The starting design is a nanobody of 114 residues, modelled against a helical face of a bacterial HPt domain-containing protein. Every effect on binding described here is a prediction, drawn from structures that are themselves computed rather than measured.

Target: MITDNDMPQGKKIIIRVDSDLEDLIPGFLENRRRDITAIFEALERSDYDYIAGTGHTMKGVGGGYGFDAITDIGGSIEAAAQQKDPVKIKHCLDELSNYLQCIEIVFEPG

Starting design: QVQLVESGGGLVQVGGSLRLSCVVSGSIDGIYIMGWYRQAPGKRREMVADILIPGFPRYAGSVKGRFTISRDNAKKTSYLQMNNVKPEDTGVYYCRLLYLGSYWGQGTQVTVSS

Predicted complex (target, then binder):
């Protein structure tokens, strides 16, 4: 049965991560969830400098664990914050939230 | 217009349980945060819990492990399950929606009696 989110049930984005990094992934993903909430709260106070900085950091860390979509979304958040575009920022946050719900991590040796 | 309606407040004995509900009416689209705040007599309103992503809530330290927030996106409803309540949980509980600004319910009283 199709759920109430925008993504089809059963579609997953496979992220293959070195098993040596397994202990780091839950914290990395939790930080991304915190980023979403923190950016959303910063929007309420119009703190676009914070949002741009967080987007910049997100852009820089995404590739290190193989999460290219996080890199791309982080760059989009940074750009939207520089334009002070709250609607575009909210769309980026929605995209990131959906991405985090759709990924499946597969740990592999070496 | 967006409006919030709380329900479920009342009297509960120490150690008991109570479930609060908050329904959002009106048109909302995309990402939003639903949360619960409380205000005890003579104190400032404080955050109790909120939830942006189902399954990944945030809690105030004083309620962590005892309260559970959840949301049903299809019904635009947030729930606060209050377990093992303590006298310090007494107060007016407010639902908050963060969606292009903040919206607040009118509050529902929770009174914990010994």
């Amino acid at each position: 049965m199709i759920t109430d989110n925008d993504m089809p049930q059963g579609k997953k984005i496979i992220i293959r991560v070195d098993s040596d990094l397994e202990d780091l992934i839950p914290g990395f993903l939790e930080n991304r969830r915190r980023d979403i909430t923190a950016i959303f709260e910063a929007l309420e106070r119009s703190d676009y400098d914070y949002i741009a900085g967080t987007g910049h950091t997100m852009k820089g860390v995404g590739g290190g664990y193989g999460f290219d979509a996080i890199t791309d979304i982080g760059g989009s958040i940074e750009a939207a914050a520089q334009q002070k575009d709250p609607v575009k920022i909210k769309h980026c946050l929605d995209e990131l939230s959906n991405y985090l719900q759709c990924i499946e991590i597969v740990f592999e040796p070496g | 217009q967006v409006q919030l309606v709380e329900s479920g407040g009342g009297l509960v004995q120490v150690g008991g349980s109570l479930r609060l509900s908050c329904v959002v009416s009106g048109s909302i689209d995309g990402i939003y945060i639903m949360g619960w705040y409380r205000q005890a007599p003579g104190k400032r309103r404080e955050m109790v819990a909120d939830i942006l992503i189902p399954g990944f809530p945030r809690y105030a330290g004083s309620v962590k492990g005892r309260f559970t927030i959840s949301r049903d996106n299809a019904k635009k409803t947030s729930y606060l399950q209050m377990n093992n309540v303590k006298p310090e949980d007494t107060g007016v509980y407010y639902c908050r929606l963060l969606y292009l600004g903040s919206y607040w319910g009118q509050g529902t009283q929770v009174t914990v009696s010994s």

Residues are numbered sequentially along each chain, not by an antibody scheme. All three binder loops reach the target. In CDR1, I31 and I33 flank the target's F40. In CDR2, L52, I53, F56 and R58 cover a stretch that includes the target's R33, I36 and T37, while D50 lies near the target's like-charged E41. In CDR3, R96, L98 and S102 gather around the target's E44, and L100 leans on its K90. Each step makes one mutation in the best binder so far, the incumbent, and is compared with it.

The first step is F56Y, at a CDR2 phenylalanine that rests against the target's R33. The variant's engagement with the target likely remains steady, and the starting design stays the incumbent. The tyrosine keeps that contact and adds a hydrogen bond to R33. Elsewhere, the backbone of binder I31 gains a hydrogen bond to the target's D94, while binder I53 leaves the target's S97. These gains and losses may roughly cancel.

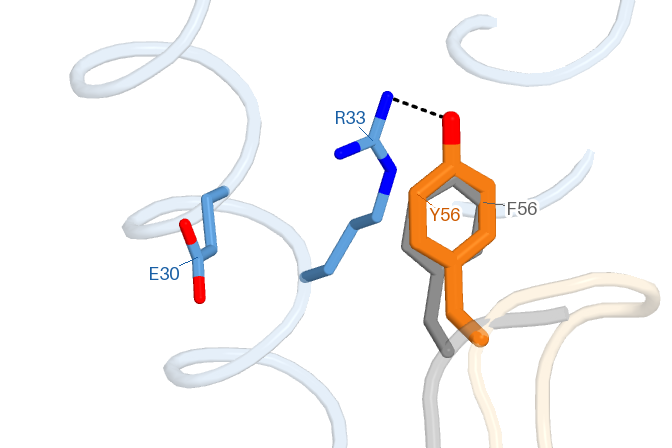
F56Y near the target's E30 and R33, with the old side chain gray, the new one orange and target residues blue, as in all the close-ups. These views use one predicted model apiece and draw its polar contacts as dashes; the text counts only contacts that most of the models share.

F56Q replaces the same ring, the one lying against the target's R33, with an amide. The predicted effect is a looser hold, and the mutation is dropped. The variant cannot be placed on the target reliably. Since tyrosine is tolerated and glutamine is not, the position probably needs a broad aromatic face beside the arginine.

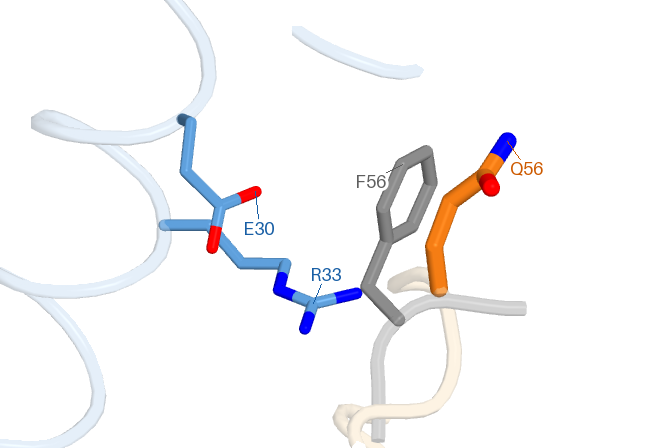
F56Q with the target's E30 and R33.

Next comes L52F, at a CDR2 leucine touching the target's I36. Introducing it decreases the binder's predicted affinity, so leucine stays. No dependable bound arrangement emerges. Both residues are hydrophobic, which suggests a problem of shape: a rigid ring may not fit the space beside I36.

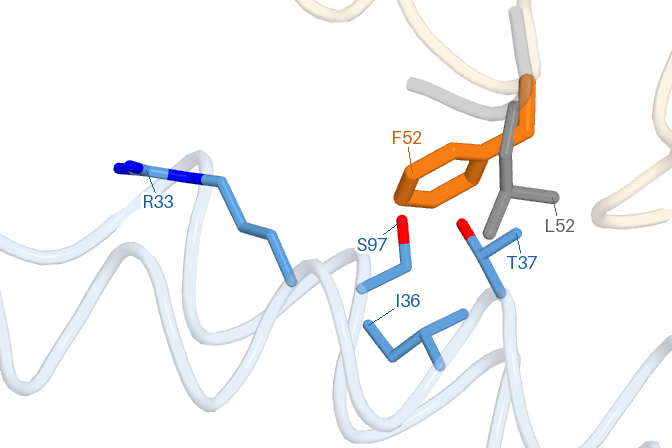
L52F among the target's R33, I36, T37 and S97.

G30H adds a side chain to a CDR1 glycine that only grazes the target's D94. If the binder takes it on, engagement will likely be preserved, and the incumbent is unchanged. The histidine lies against D94 and hydrogen-bonds to it, but the binder shifts and its I31 loses touch with the target's L93. A polar gain seems to be paid for with a hydrophobic loss.

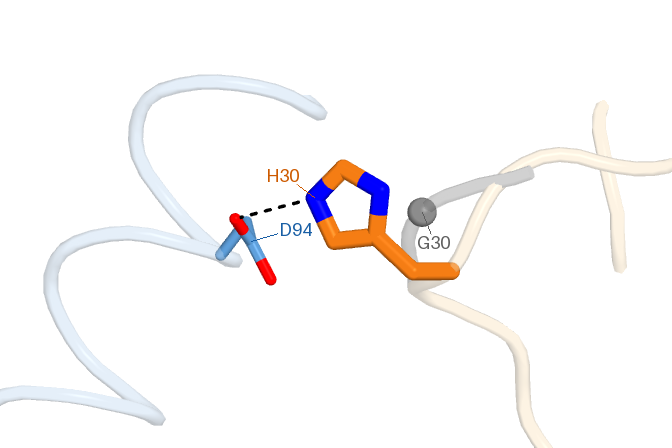
G30H beside the target's D94.

I33P alters the CDR1 isoleucine that covers the target's T37 and F40. For this mutation, predicted binding is lower, and it is set aside. The model gives no trustworthy placement. Proline has less reach than isoleucine, restricts the backbone and lacks an amide hydrogen, so it may both uncover F40 and distort the loop.

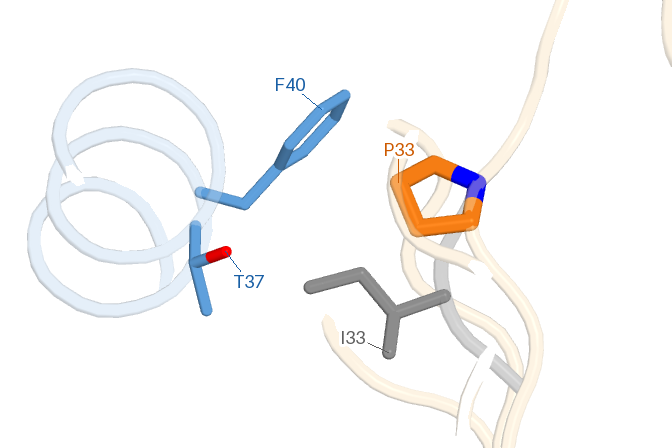
I33P with the target's T37 and F40.

In CDR3, S102Y replaces a serine that hydrogen-bonds to the target's E44. The variant's engagement likely holds steady, and serine is retained. The tyrosine lies against E44 without that hydrogen bond, and the salt bridge from binder R96 to E44 disappears too. Added surface contact may just compensate for the polar interactions given up.

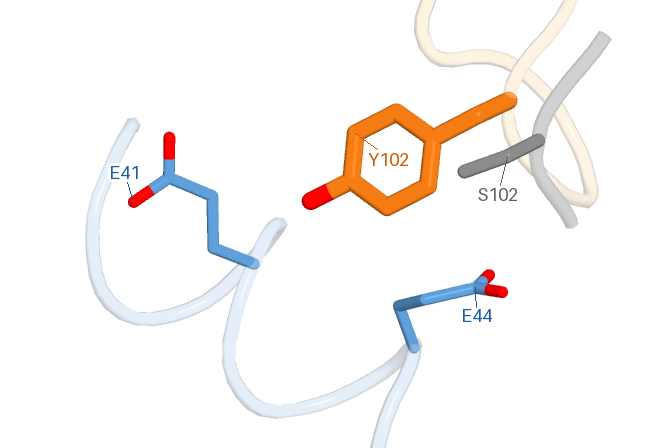
S102Y near the target's E41 and E44.

L98I swaps in an isomer of the CDR3 leucine that spans the target's F40, E41 and E44. The hold on the target is predicted to loosen, so the incumbent stands. The variant finds no well-defined position on the target. Isoleucine has the same volume but branches closer to the backbone, and that difference probably spoils a close fit.

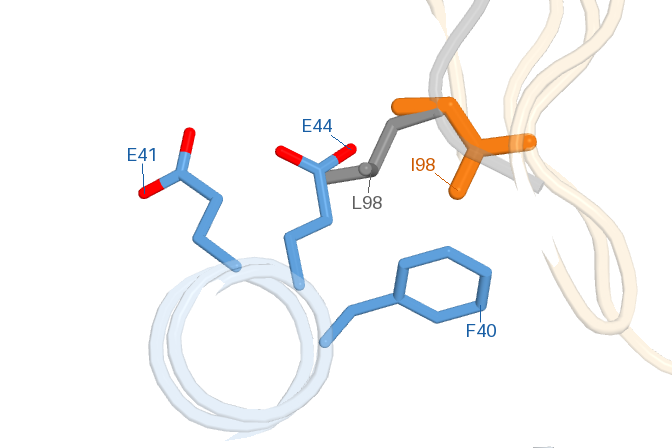
L98I with the target's F40, E41 and E44.

L52M returns to the binder leucine that meets the target's I36. Introducing it leaves predicted affinity about unchanged, and it is not adopted. Methionine still reaches I36, although binder R58 loses contact with the target's T37. Taken with L52F, this suggests that the site accepts an aliphatic or flexible hydrophobic chain more readily than a ring.

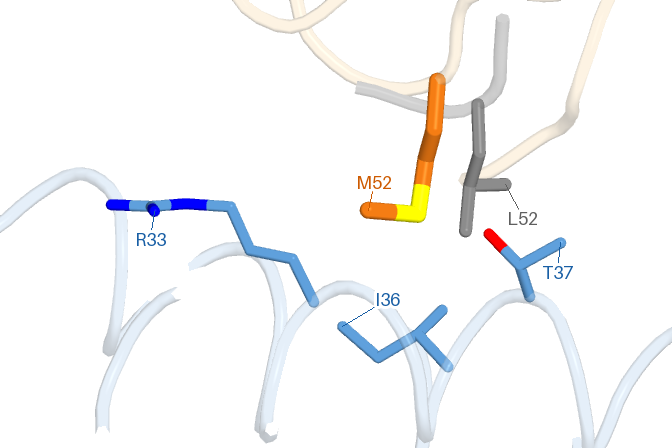
L52M beside the target's R33, I36 and T37.

I31V shortens a CDR1 isoleucine that touches the target's F40, K90, L93 and D94 and hydrogen-bonds to K90 through its backbone. If the binder takes on this mutation, its engagement will likely be greatly enhanced, and the variant becomes the incumbent. Valine keeps F40, L93 and D94, trades side-chain contact with K90 for S97, and now makes backbone hydrogen bonds to both K90 and D94. Removing a single carbon may let the loop seat more snugly. The predicted gain comes even though binder I53 leaves the target's S97, and binder R58 leaves T37 and approaches the like-charged R34.

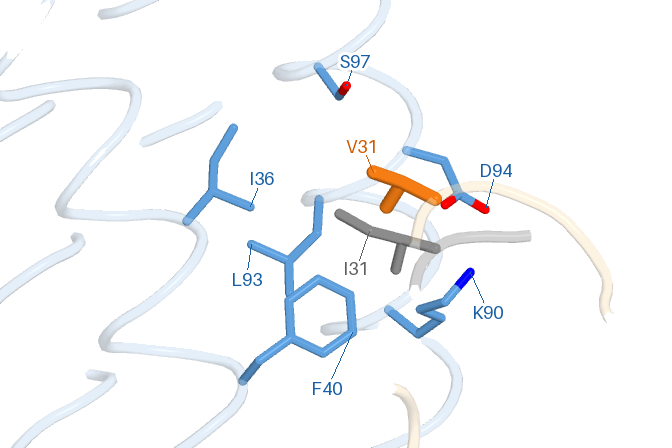
I31V among the target's I36, F40, K90, L93, D94 and S97.

L100E puts a negative charge in place of the binder's CDR3 leucine that leans on the target's K90. Predicted binding is much lower, and the I31V design remains the incumbent. The glutamate scarcely reaches K90 and forms no salt bridge. A lysine carries a long hydrocarbon stem beneath its charge, and leucine probably makes use of that stem in a way glutamate cannot.

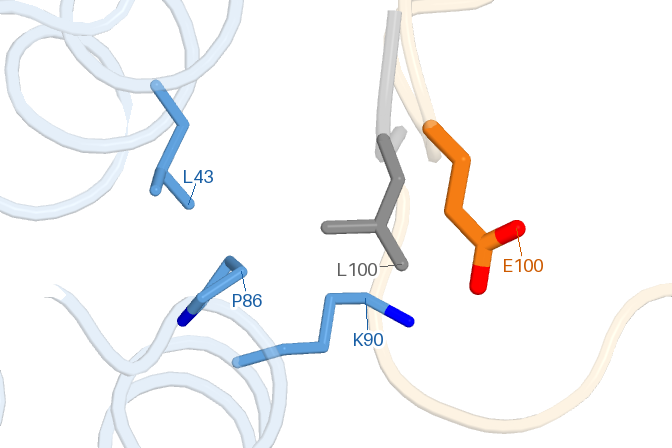
L100E near the target's L43, P86 and K90.

P54I changes a CDR2 proline that just brushes the target's Q101. The variant's engagement likely intensifies, and it becomes the incumbent, carrying I31V with it. The binder shifts, and the isoleucine nestles against the target's R33, S97, L100 and Q101, while neighbouring binder I53 gives up R33 and Q101. Binder F56 now also reaches the target's E30 and R34, and binder R58 exchanges its closeness to R34 for a salt bridge with the target's E41. The benefit probably reflects both a better-filled patch and this wider resettling.

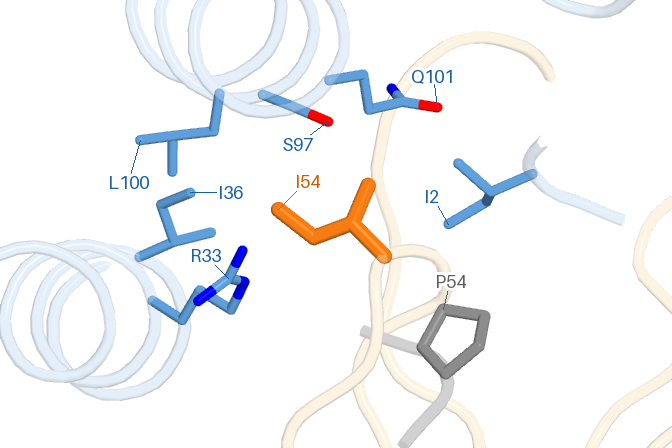
P54I with the target's I2, R33, I36, S97, L100 and Q101, the old binder laid onto the new pose.

G30K revisits the CDR1 glycine, which now skims the target's K90 and D94. The predicted hold is far looser, and glycine stays. No convincing complex is obtained. Histidine was tolerated in the starting design, so having a side chain is not enough to explain this. A long, positive one may be repelled by K90, or the resettled loop may have less room.

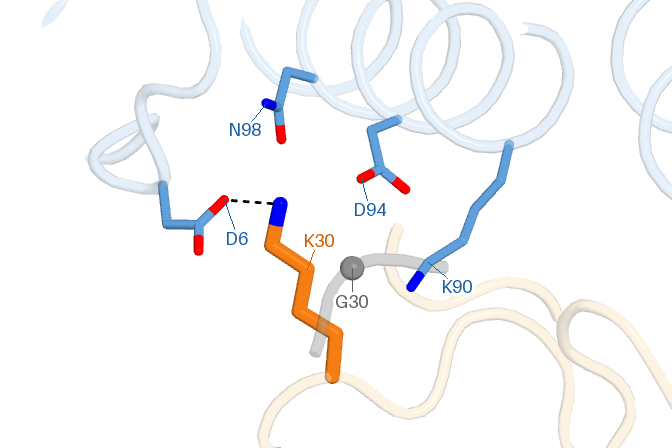
G30K near the target's D6, K90, D94 and N98.

V31I restores the original residue in place of the binder valine, which now contacts the target's F40, L93 and S97, with backbone hydrogen bonds to K90 and D94. Introducing it sharply decreases predicted affinity, so valine is kept. Isoleucine preserves both hydrogen bonds and presses on K90 and D94, but loses S97, and binder F56 leaves the target's R34. Because the hydrogen bonds survive, valine's advantage seems to lie mainly in its size and fit.

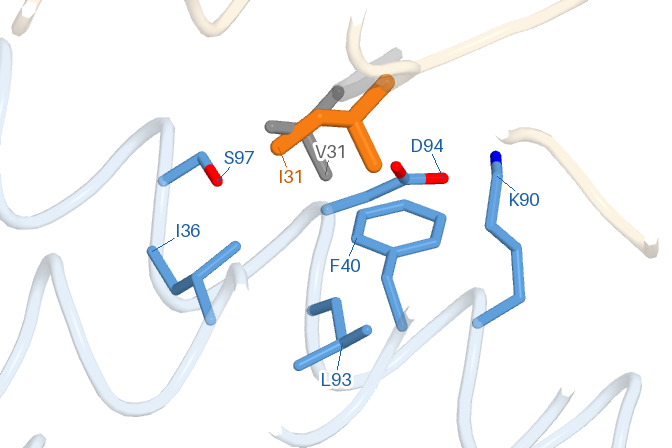
V31I among the target's I36, F40, K90, L93, D94 and S97.

R96N replaces the CDR3 arginine that forms a salt bridge with the target's E44. If the binder takes it on, engagement will likely be severely impaired, and the mutation is discarded. The bound position becomes uncertain. Asparagine has neither the charge nor the reach for that bridge. However, S102Y lost the bridge at no net cost, so the arginine may also help support its own loop.

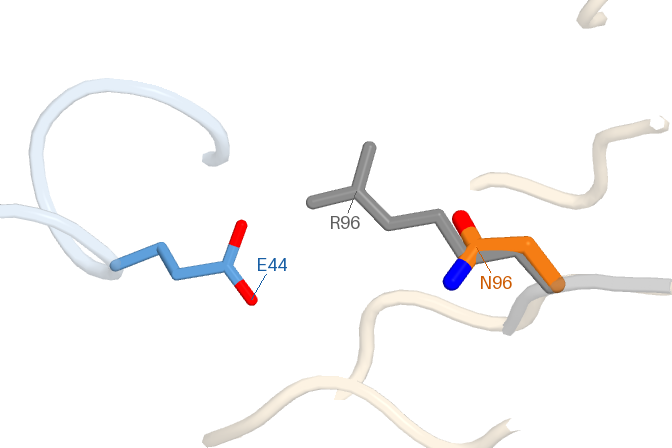
R96N and the target's E44, with the variant laid onto the earlier design's pose.

V31K brings a long, charged side chain to the binder position that sits against the target's F40, L93 and S97. Predicted binding is far lower, and the incumbent stands. The model cannot settle on a bound arrangement. A site that disfavors even isoleucine probably has no room for lysine, whose charge would also be costly to bury.

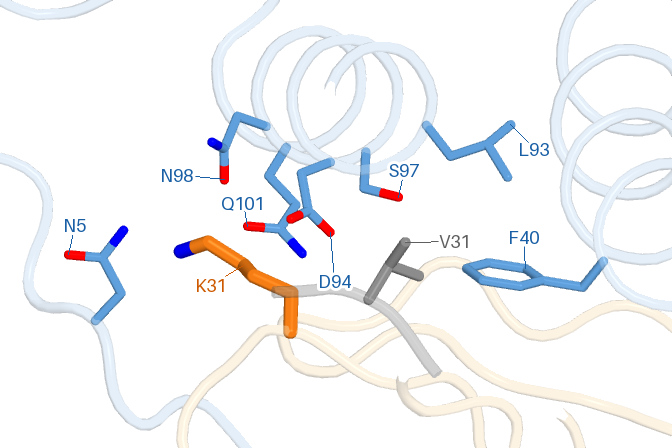
V31K with the target's N5, F40, L93, D94, S97, N98 and Q101.

V31N exchanges the same valine, lodged by the target's F40 and L93, for a polar residue of similar size. The variant's engagement likely fades markedly, and valine is again retained. Here too there is no reliable placement. Small size alone appears insufficient, perhaps because an amide gives up its water without finding partners on this hydrophobic surface.

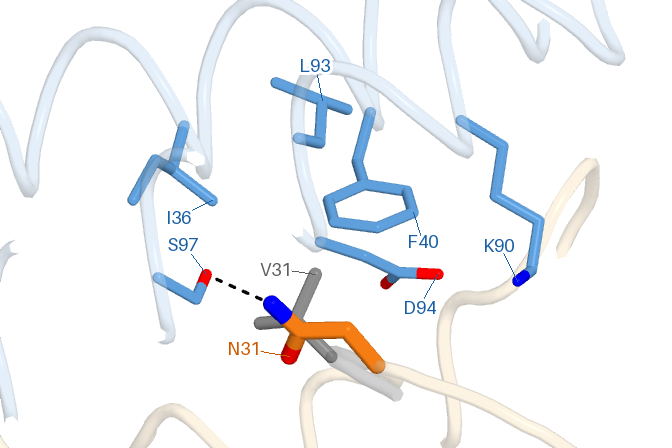
V31N among the target's I36, F40, K90, L93, D94 and S97.

F56Y is now made in the incumbent carrying I31V and P54I, where the binder's ring lies across the target's E30, R33, R34 and T37. The predicted hold is tighter, and the variant becomes the incumbent. Tyrosine touches the same residues, and binder V31 gains contact with the target's I36. The contacts at position 56 do not themselves explain the gain. The same mutation was neutral in the starting design, so its value appears to depend on how the rest of the binder sits.

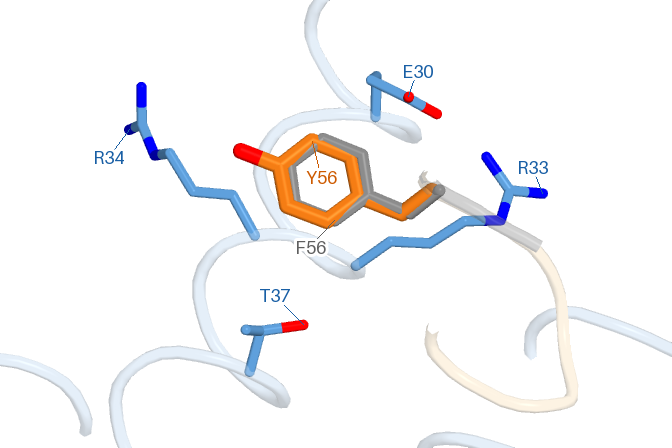
F56Y across the target's E30, R33, R34 and T37.

The best design overall combines I31V, P54I and F56Y. It is predicted to bind far better than the starting design, and its interface is modelled with confidence.

Final design: QVQLVESGGGLVQVGGSLRLSCVVSGSIDGVYIMGWYRQAPGKRREMVADILIIGYPRYAGSVKGRFTISRDNAKKTSYLQMNNVKPEDTGVYYCRLLYLGSYWGQGTQVTVSS

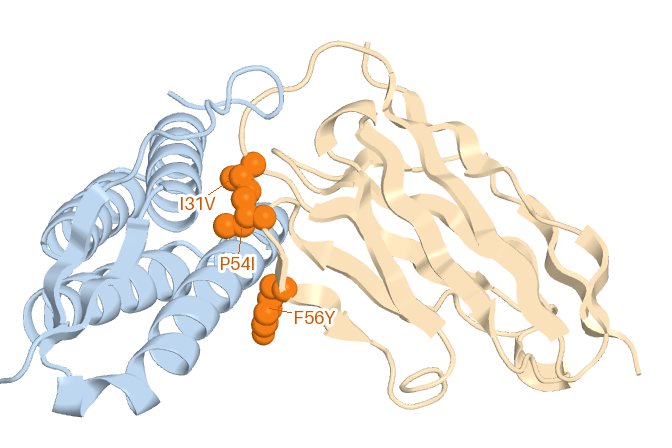
The whole final complex, with the target pale blue, the binder pale orange and side chains that differ from the start as orange spheres.

For this target, the predictions favor closely fitted hydrophobic side chains over the patch formed by its I36, F40 and L93. Binder position 31 does best with valine, small and nonpolar, its backbone hydrogen-bonded to the target's K90 and D94. Isoleucine at 33, leucine at 98 and leucine or methionine at 52 complete that cover. In CDR2, isoleucine at 54 fills the area by the target's S97, L100 and Q101, and position 56 needs an aromatic ring against the target's R33, preferably tyrosine once V31 and I54 are present.

Around this core, the models favor keeping binder R96 paired with the target's E44, and the best design also pairs R58 with E41. Binder position 100 prefers leucine to glutamate against the target's K90, while glycine at 30 and serine at 102 suffice. The predictions argue against larger or polar residues at 31, proline at 33, phenylalanine at 52, glutamine at 56, asparagine at 96 and isoleucine at 98. They also discourage adding a charge merely because its opposite is nearby, as with lysine at 30 or glutamate at 100.